Fitting an antibody to a mixed surface on a single-stranded DNA-binding protein

A surface that mixes exposed hydrophobic side chains with charges of both signs poses a chemical problem: a binder must cover the greasy parts without stranding charged groups away from water or a partner. Our target, the single-stranded DNA-binding protein of Thermospira aquatica, presents such a surface across helix, strand and loop.

Target sequence: MSKSVNVVVVEGGVVREPQIRYTSEGSAYTRFAIAHTAFSQKQAEKKETSYFEVTAWGKIAEICAAYLKKGRRIIVSGKLHKSRWEDPTGQKHAKVTITANDVKFMPPSKQKKNS

Starting antibody Fv: VH: QVQLTESGPGLVAPSQSLSITCTVSGFSLTSYFIHWVRQPPGKGLEWLVVIFTEGSADYNSALKSRLSISKDNSKSQVFLKMNSLQTDDTAMYYCARLLVEDYWGQGTTLTVSS VL: DIELTQSPATLSVTPGDSVSLSCRASQSIDVRLHWYQQKSHESPRLLIKYTKKLESGIPSRFSGSGSGTDFTLSINSVETEDFGMYFCQQSYNEQWTFGGGTKLEIK

This is the structural model for those sequences.
Amino acid sequence: MSKSVNVVVVEGGVVREPQIRYTSEGSAYTRFAIAHTAFSQKQAEKKETSYFEVTAWGKIAEICAAYLKKGRRIIVSGKLHKSRWEDPTGQKHAKVTITANDVKFMPPSKQKKNS
Amino acid sequence: QVQLTESGPGLVAPSQSLSITCTVSGFSLTSYFIHWVRQPPGKGLEWLVVIFTEGSADYNSALKSRLSISKDNSKSQVFLKMNSLQTDDTAMYYCARLLVEDYWGQGTTLTVSS
Amino acid sequence: DIELTQSPATLSVTPGDSVSLSCRASQSIDVRLHWYQQKSHESPRLLIKYTKKLESGIPSRFSGSGSGTDFTLSINSVETEDFGMYFCQQSYNEQWTFGGGTKLEIK
């Protein structure tokens, strides 16, 4: 277990629905993505959107697979995980994901996006 | 020793309101979602509502205008209210934890009759 | 709403027979199809989740298959305790729905 602090809390809407998967040992896991939107102070009419990939394990994965749908707003609490790899051409890559410790379902936003 | 137990009035006149209670033990309502499902006599299952741990809910859209759900975490109780009852609301009403460790109550019968 | 159509409505068999129960969804639901058993005077119980994942404590003679719109529950060598109602249920969207059921009865 890590002795260093690693905590993230992000609110967002589900963009890519989870699919449940199981390891060879039978442990459940899933991945999905959330969109976090904030308003730019420099461009008041513009939204700034960041996309975060979330990985969940065990009971949390089963909850996510059963109840998360595209567009549902949630709060994810967890930790950051950075993976690194090298592709066949020798190019190095990195990706940061959130490993969820908890997911809170939020009511639908009353500030509905206008078309 | 997870248990869910429904309790309700049994018999109610048409146009009145239903209030039924699901009392849970062996787990916390802060950790699990609770569903209500009903079954008219001799018929299939109809999903009604789920209440999430923070208290928000998804309702069966056909019944949403007549349903409300709430809970009291400290009493381990979930409350279902349905207004404007009709005879076709006669059914067995179950509370349940679904899919993530499946557990059902024994059900409570509601009869809507004059 | 996503409609689930179960067929046949009734299936009469002799213990030892192998049977298949069908559930068809009105649109693709991926693998988010679950199977329940309900015996007379009992609450339903989950048999299979996510098309093919057998729930703990359920006999291995039960199995599930399918994807998209067409799903099957199979019982290999039906035993006398297997008679009762079988329902499929989808969790693809926020409006959870059950199929109308298939009654498995003794011939």

The structures and effects described here are all model predictions, and none has been checked by experiment. Heavy-chain residues carry the prefix H: and light-chain residues L:, while target residues have none. Numbering is sequential along each chain. Each mutant is made from the running best and compared with it.

We begin in CDR-H1 with H:Tyr32 to Leu, where the tyrosine rests against Lys59 on the target's helix. Predicted binding moves upward, and the mutation is kept. The leucine only grazes Lys59 and Ile63, and L:Arg32 gains contact with Glu17, while L:Tyr50 loses a hydrogen bond to the Ala66 backbone. A smaller aliphatic group may suit this spot, though the contacts do not clearly explain the gain.

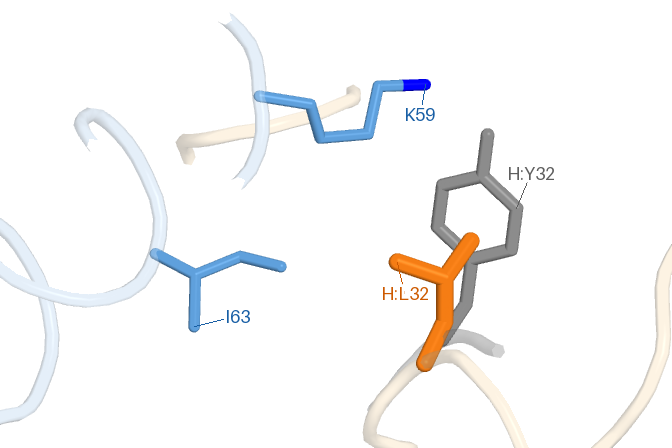
H:Tyr32 to Leu beside Lys59 and Ile63, with the old side chain gray, the new one orange and target residues blue. In every panel, a dashed line is a polar contact in that particular model; a bond that most other predictions lack is treated as absent in the text.

In CDR-L3, L:Ser91 to Asn changes a residue whose backbone hydrogen-bonds to Lys69. Following this mutation, modelled binding is unaltered, so serine stays. Asparagine keeps that bond and adds another to the Ala66 backbone. The new bond may merely repay the cost of removing the amide from water.

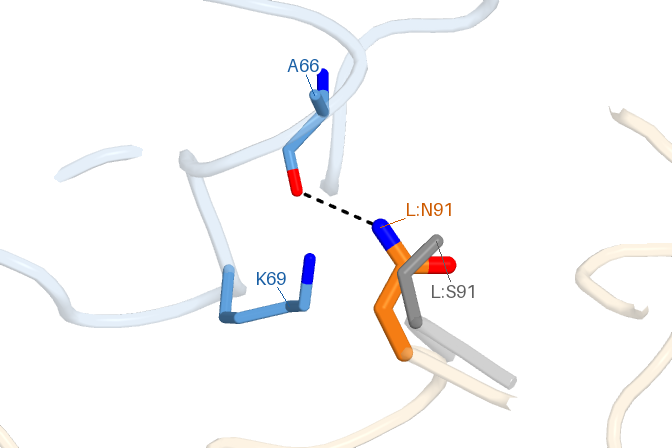
L:Ser91 to Asn, with Ala66 and Lys69.

H:Leu98 to Trp alters CDR-H3, where the leucine's backbone hydrogen-bonds to Tyr67. Predicted affinity is compromised, and the mutant is dropped. The indole lies against Ala66 and Tyr67, but the hydrogen bond goes and surrounding contacts rearrange, with H:Val100 leaving Glu62 and H:Ser56 leaving Pro107. The bulky ring probably disturbs the fit.

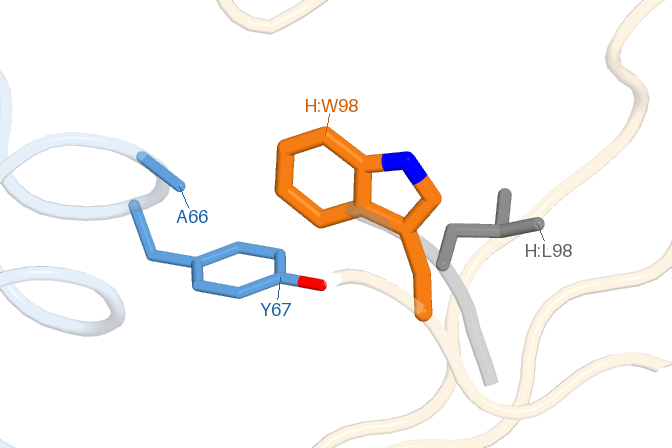
H:Leu98 to Trp, with Ala66 and Tyr67.

H:Phe33 to Pro replaces a CDR-H1 ring that contacts Ile63, Tyr67 and Phe105. This variant is predicted to outperform the running best and takes its place. Proline retains only Tyr67, and the H:Leu98 hydrogen bond is lost, but H:Leu32 now settles against Lys59 and Ile63, and H:Phe52 reaches Tyr67. A compact, rigid residue plausibly lets its neighbors seat better.

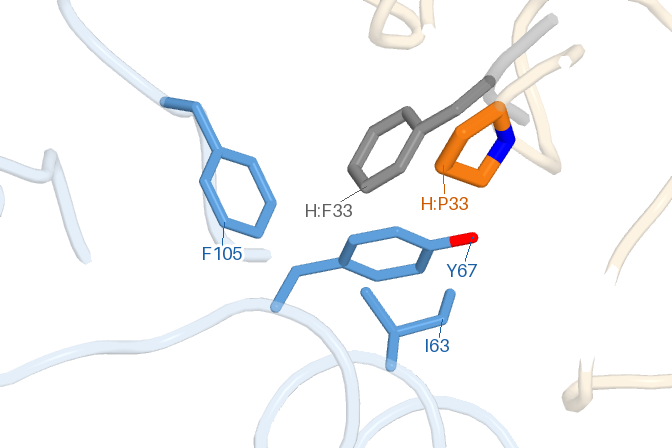
H:Phe33 to Pro, with Ile63, Tyr67 and Phe105.

The next mutant pairs L:Arg32 to Leu with L:Tyr92 to Met. The CDR-L1 arginine hydrogen-bonds to the backbones of Pro18 and Ala65 but sits near the like charge of Lys69, and the CDR-L3 tyrosine brushes Glu17 and Lys69. Computed binding moves downward, and both mutations are discarded. Each new side chain just skims Lys69. Losing the arginine's bonds may matter, but the two changes cannot be separated.

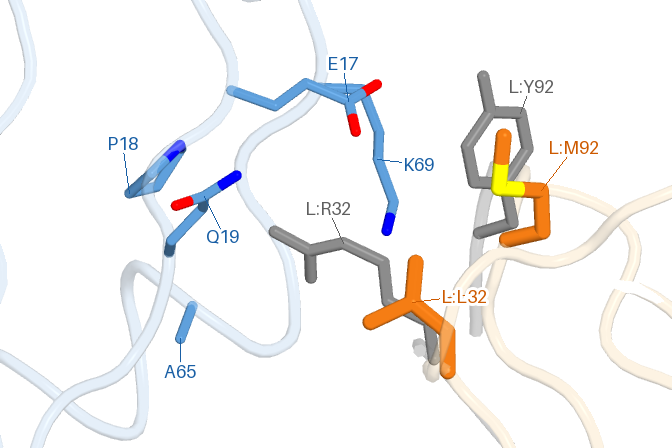
L:Arg32 to Leu and L:Tyr92 to Met, with Glu17, Pro18, Gln19, Ala65 and Lys69.

Now H:Ser56 to Ile accompanies L:Tyr92 to Arg. In the running best, the CDR-H2 serine hydrogen-bonds to the Phe105 backbone, while the tyrosine lies loosely by Glu17 and Lys69. Following these mutations, predicted binding is enhanced, and both are carried forward. Isoleucine covers Phe105, Met106 and Pro107, arginine forms a salt bridge with Glu17, and L:Glu94 gains one with Arg72. Hydrophobic burial and charge pairing are both plausible causes, so neither mutation gets sole credit.

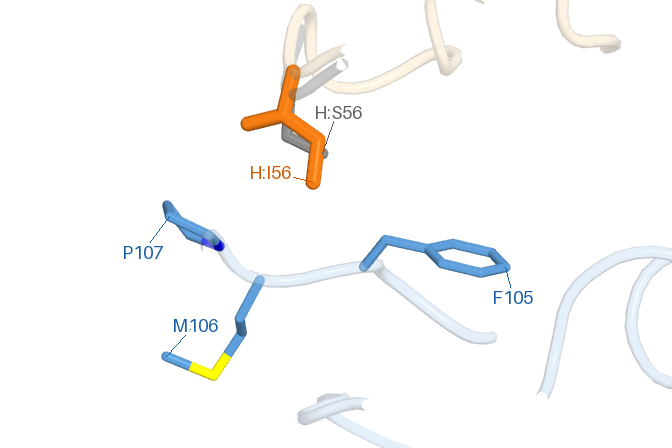
H:Ser56 to Ile, with Phe105, Met106 and Pro107.

L:Arg92 to Lys changes the residue now paired with Glu17. Expected affinity is unaltered, and arginine remains. Lysine makes the same salt bridge, suggesting that either positive group serves.

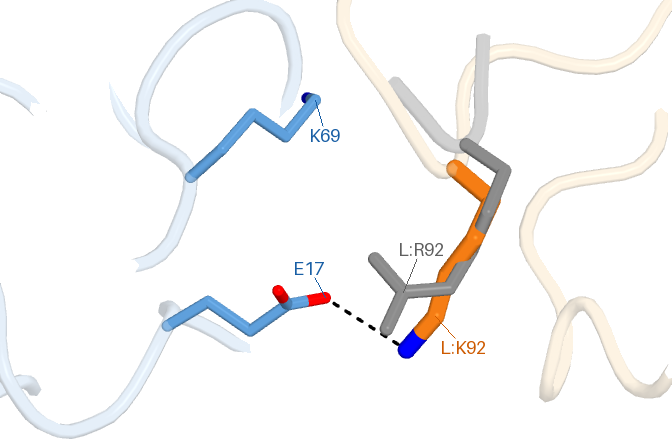
L:Arg92 to Lys, with Glu17 and Lys69.

L:Arg32 to Leu returns, this time with L:Ser91 to Thr. The arginine bonds to the Pro18 and Ala65 backbones, and the serine's backbone to Lys69. The variant's modelled binding parallels the running best, so it is not adopted. Threonine preserves the Lys69 bond, while leucine gives up the arginine's bonds and L:Tyr50 loses its bond to Ala66. Relief of repulsion with Lys69 may offset these losses. Since the partner mutation and background differ from before, we cannot call L:Arg32 essential.

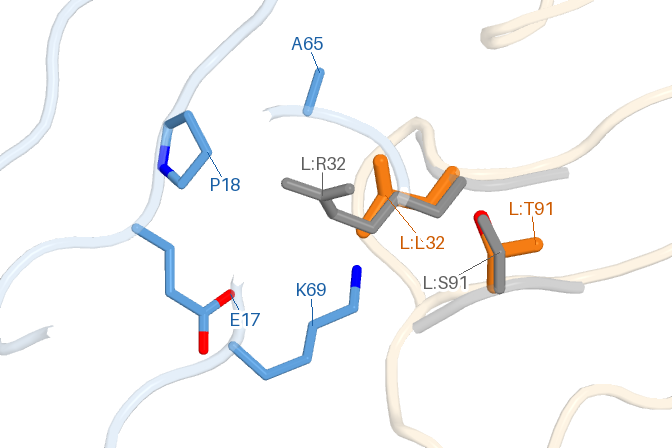
L:Arg32 to Leu and L:Ser91 to Thr, with Glu17, Pro18, Ala65 and Lys69.

In CDR-L2, L:Tyr50 to His replaces a ring that leans on Ile20 and hydrogen-bonds to the Ala66 backbone. Predicted binding moves in neither direction, and tyrosine stays. Histidine keeps the Ile20 contact without the bond, while L:Arg32 gains a salt bridge to Glu17, perhaps in compensation.

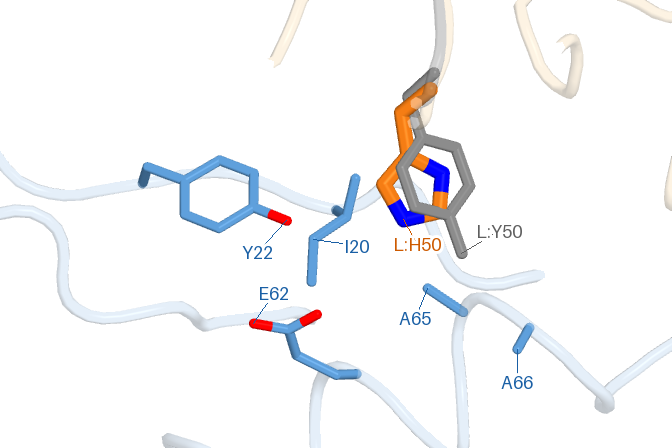
L:Tyr50 to His, with Ile20, Tyr22, Glu62, Ala65 and Ala66.

H:Phe52 to Met changes the CDR-H2 ring lying against Tyr67, Arg72 and Phe105. After this mutation, computed binding is unaltered, and phenylalanine is retained. Methionine loses Arg72 but still reaches both aromatic residues, so a flexible hydrophobic chain seems sufficient.

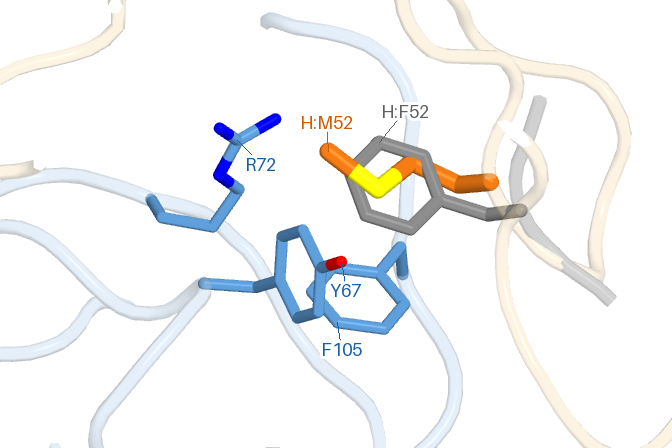
H:Phe52 to Met, with Tyr67, Arg72 and Phe105.

H:Phe52 to Thr replaces the same ring, together with H:Leu99 to Phe in CDR-H3, where the leucine lightly meets Glu62 and Ala66. Predicted affinity is compromised, and the pair is rejected. The new phenylalanine rests on Ala66, but threonine only grazes Arg72 and misses Tyr67 and Phe105. Uncovering those rings is a likely cost, although H:Phe99 may also contribute.

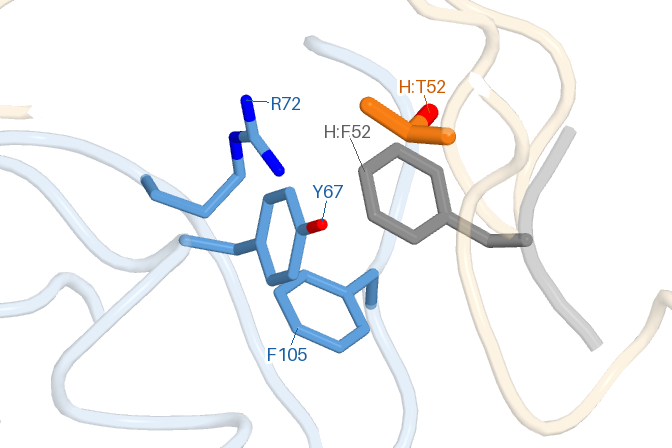
H:Phe52 to Thr and H:Leu99 to Phe, showing Tyr67, Arg72 and Phe105.

H:Glu54 to Asn alters a CDR-H2 residue that lies along Lys104 and Phe105 and hydrogen-bonds to the latter's backbone. The variant is expected to match the running best, which stands. Asparagine keeps the bond and the Lys104 contact, though both it and H:Ile56 lose their packing against Phe105. The negative charge appears dispensable.

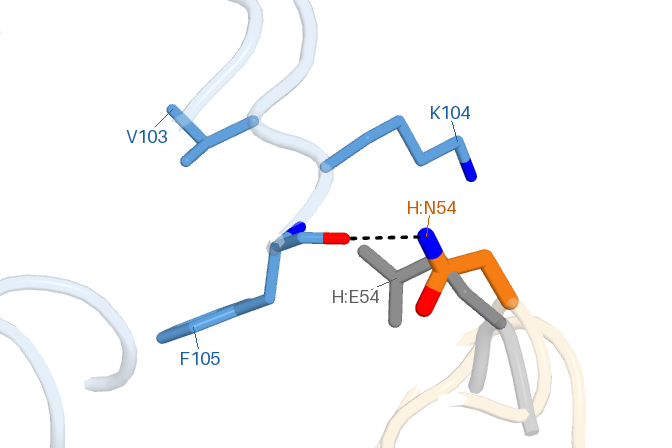
H:Glu54 to Asn, with Val103, Lys104 and Phe105.

H:Phe52 to Trp enlarges the ring that meets Tyr67, Arg72 and Phe105. Predicted binding moves downward, so phenylalanine stays. Tryptophan touches the same residues, and the contacts offer no explanation. Given that methionine is tolerated, the indole may be too broad for the space.

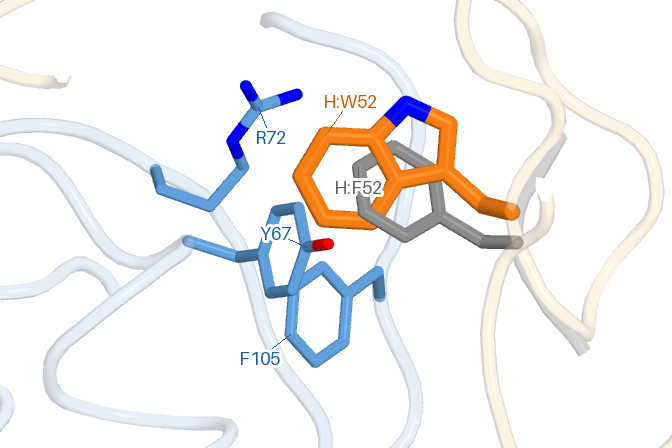
H:Phe52 to Trp, with Tyr67, Arg72 and Phe105.

H:Leu32 to Ile shifts the branch point of the side chain resting on Lys59 and Ile63. Following the mutation, modelled binding is unaltered, and leucine is kept. Isoleucine holds only Lys59, but the H:Ser31 backbone gains a hydrogen bond to that lysine, possibly an even trade.

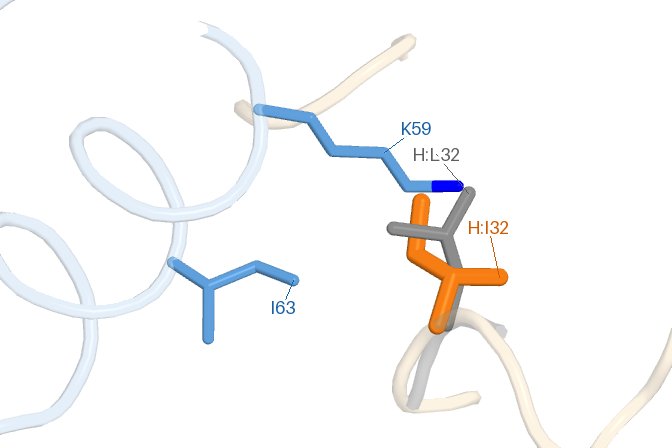
H:Leu32 to Ile, with Lys59 and Ile63.

L:Asn93 to Asp puts a negative charge on a CDR-L3 residue at the fringe of Lys69. Predicted affinity is unaltered, and asparagine remains. Aspartate stays just as peripheral and forms no salt bridge, which probably explains the result.

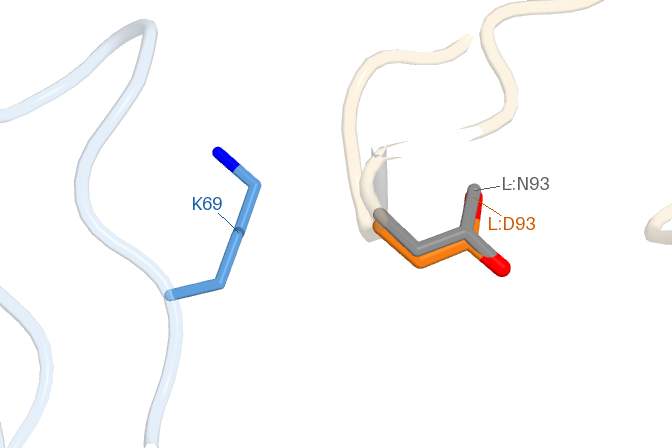
L:Asn93 to Asp, with Lys69.

H:Ser31 to Glu changes a CDR-H1 residue in faint contact with Lys59 and Ile63. The variant's computed binding parallels the running best, and it is not taken up. Glutamate does form a salt bridge with Lys59, but H:Glu101 already pairs with that lysine in the running best, so another partner may add little.

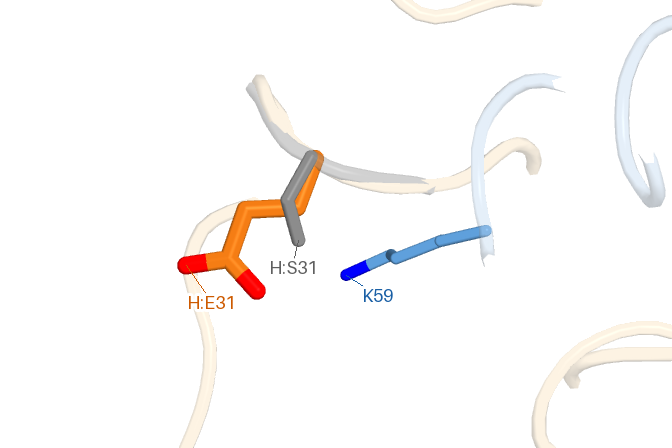
H:Ser31 to Glu, with Lys59.

The best design overall carries H:Tyr32 to Leu, H:Phe33 to Pro, H:Ser56 to Ile and L:Tyr92 to Arg. It is predicted to bind far better than the starting antibody, with a confidently modelled interface.

Final sequence: VH: QVQLTESGPGLVAPSQSLSITCTVSGFSLTSLPIHWVRQPPGKGLEWLVVIFTEGIADYNSALKSRLSISKDNSKSQVFLKMNSLQTDDTAMYYCARLLVEDYWGQGTTLTVSS VL: DIELTQSPATLSVTPGDSVSLSCRASQSIDVRLHWYQQKSHESPRLLIKYTKKLESGIPSRFSGSGSGTDFTLSINSVETEDFGMYFCQQSRNEQWTFGGGTKLEIK

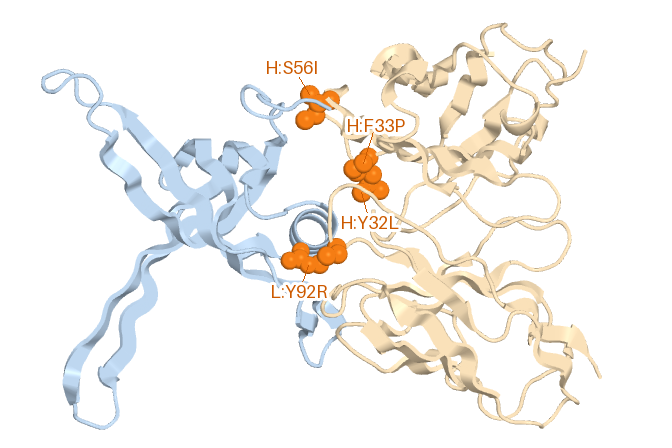
The final complex, with the target pale blue, the binder pale orange and side chains that differ from the start as orange spheres.

The predictions favor close, moderately sized cover for this target's hydrophobic residues. Tyr67 is central, enclosed by H:Pro33, H:Phe52, L:Trp96 and the hydrogen-bonding H:His35, although the histidine and tryptophan are never varied. Favored choices are leucine or isoleucine at H:32, proline at H:33, and phenylalanine or methionine at H:52. Isoleucine at H:56 over Phe105, Met106 and Pro107 is favored in combination with a positive residue at L:92 facing Glu17.

Around this core, the model pairs Arg72 with H:Asp58 and L:Glu94, Lys59 with H:Glu101, and Glu62 with L:Lys49, though these binder residues also go unvaried. The predictions argue against tryptophan at H:52 or H:98 and, less certainly, against a short polar residue at H:52. They show no benefit from extra acidic residues at the rim near Lys59 or Lys69.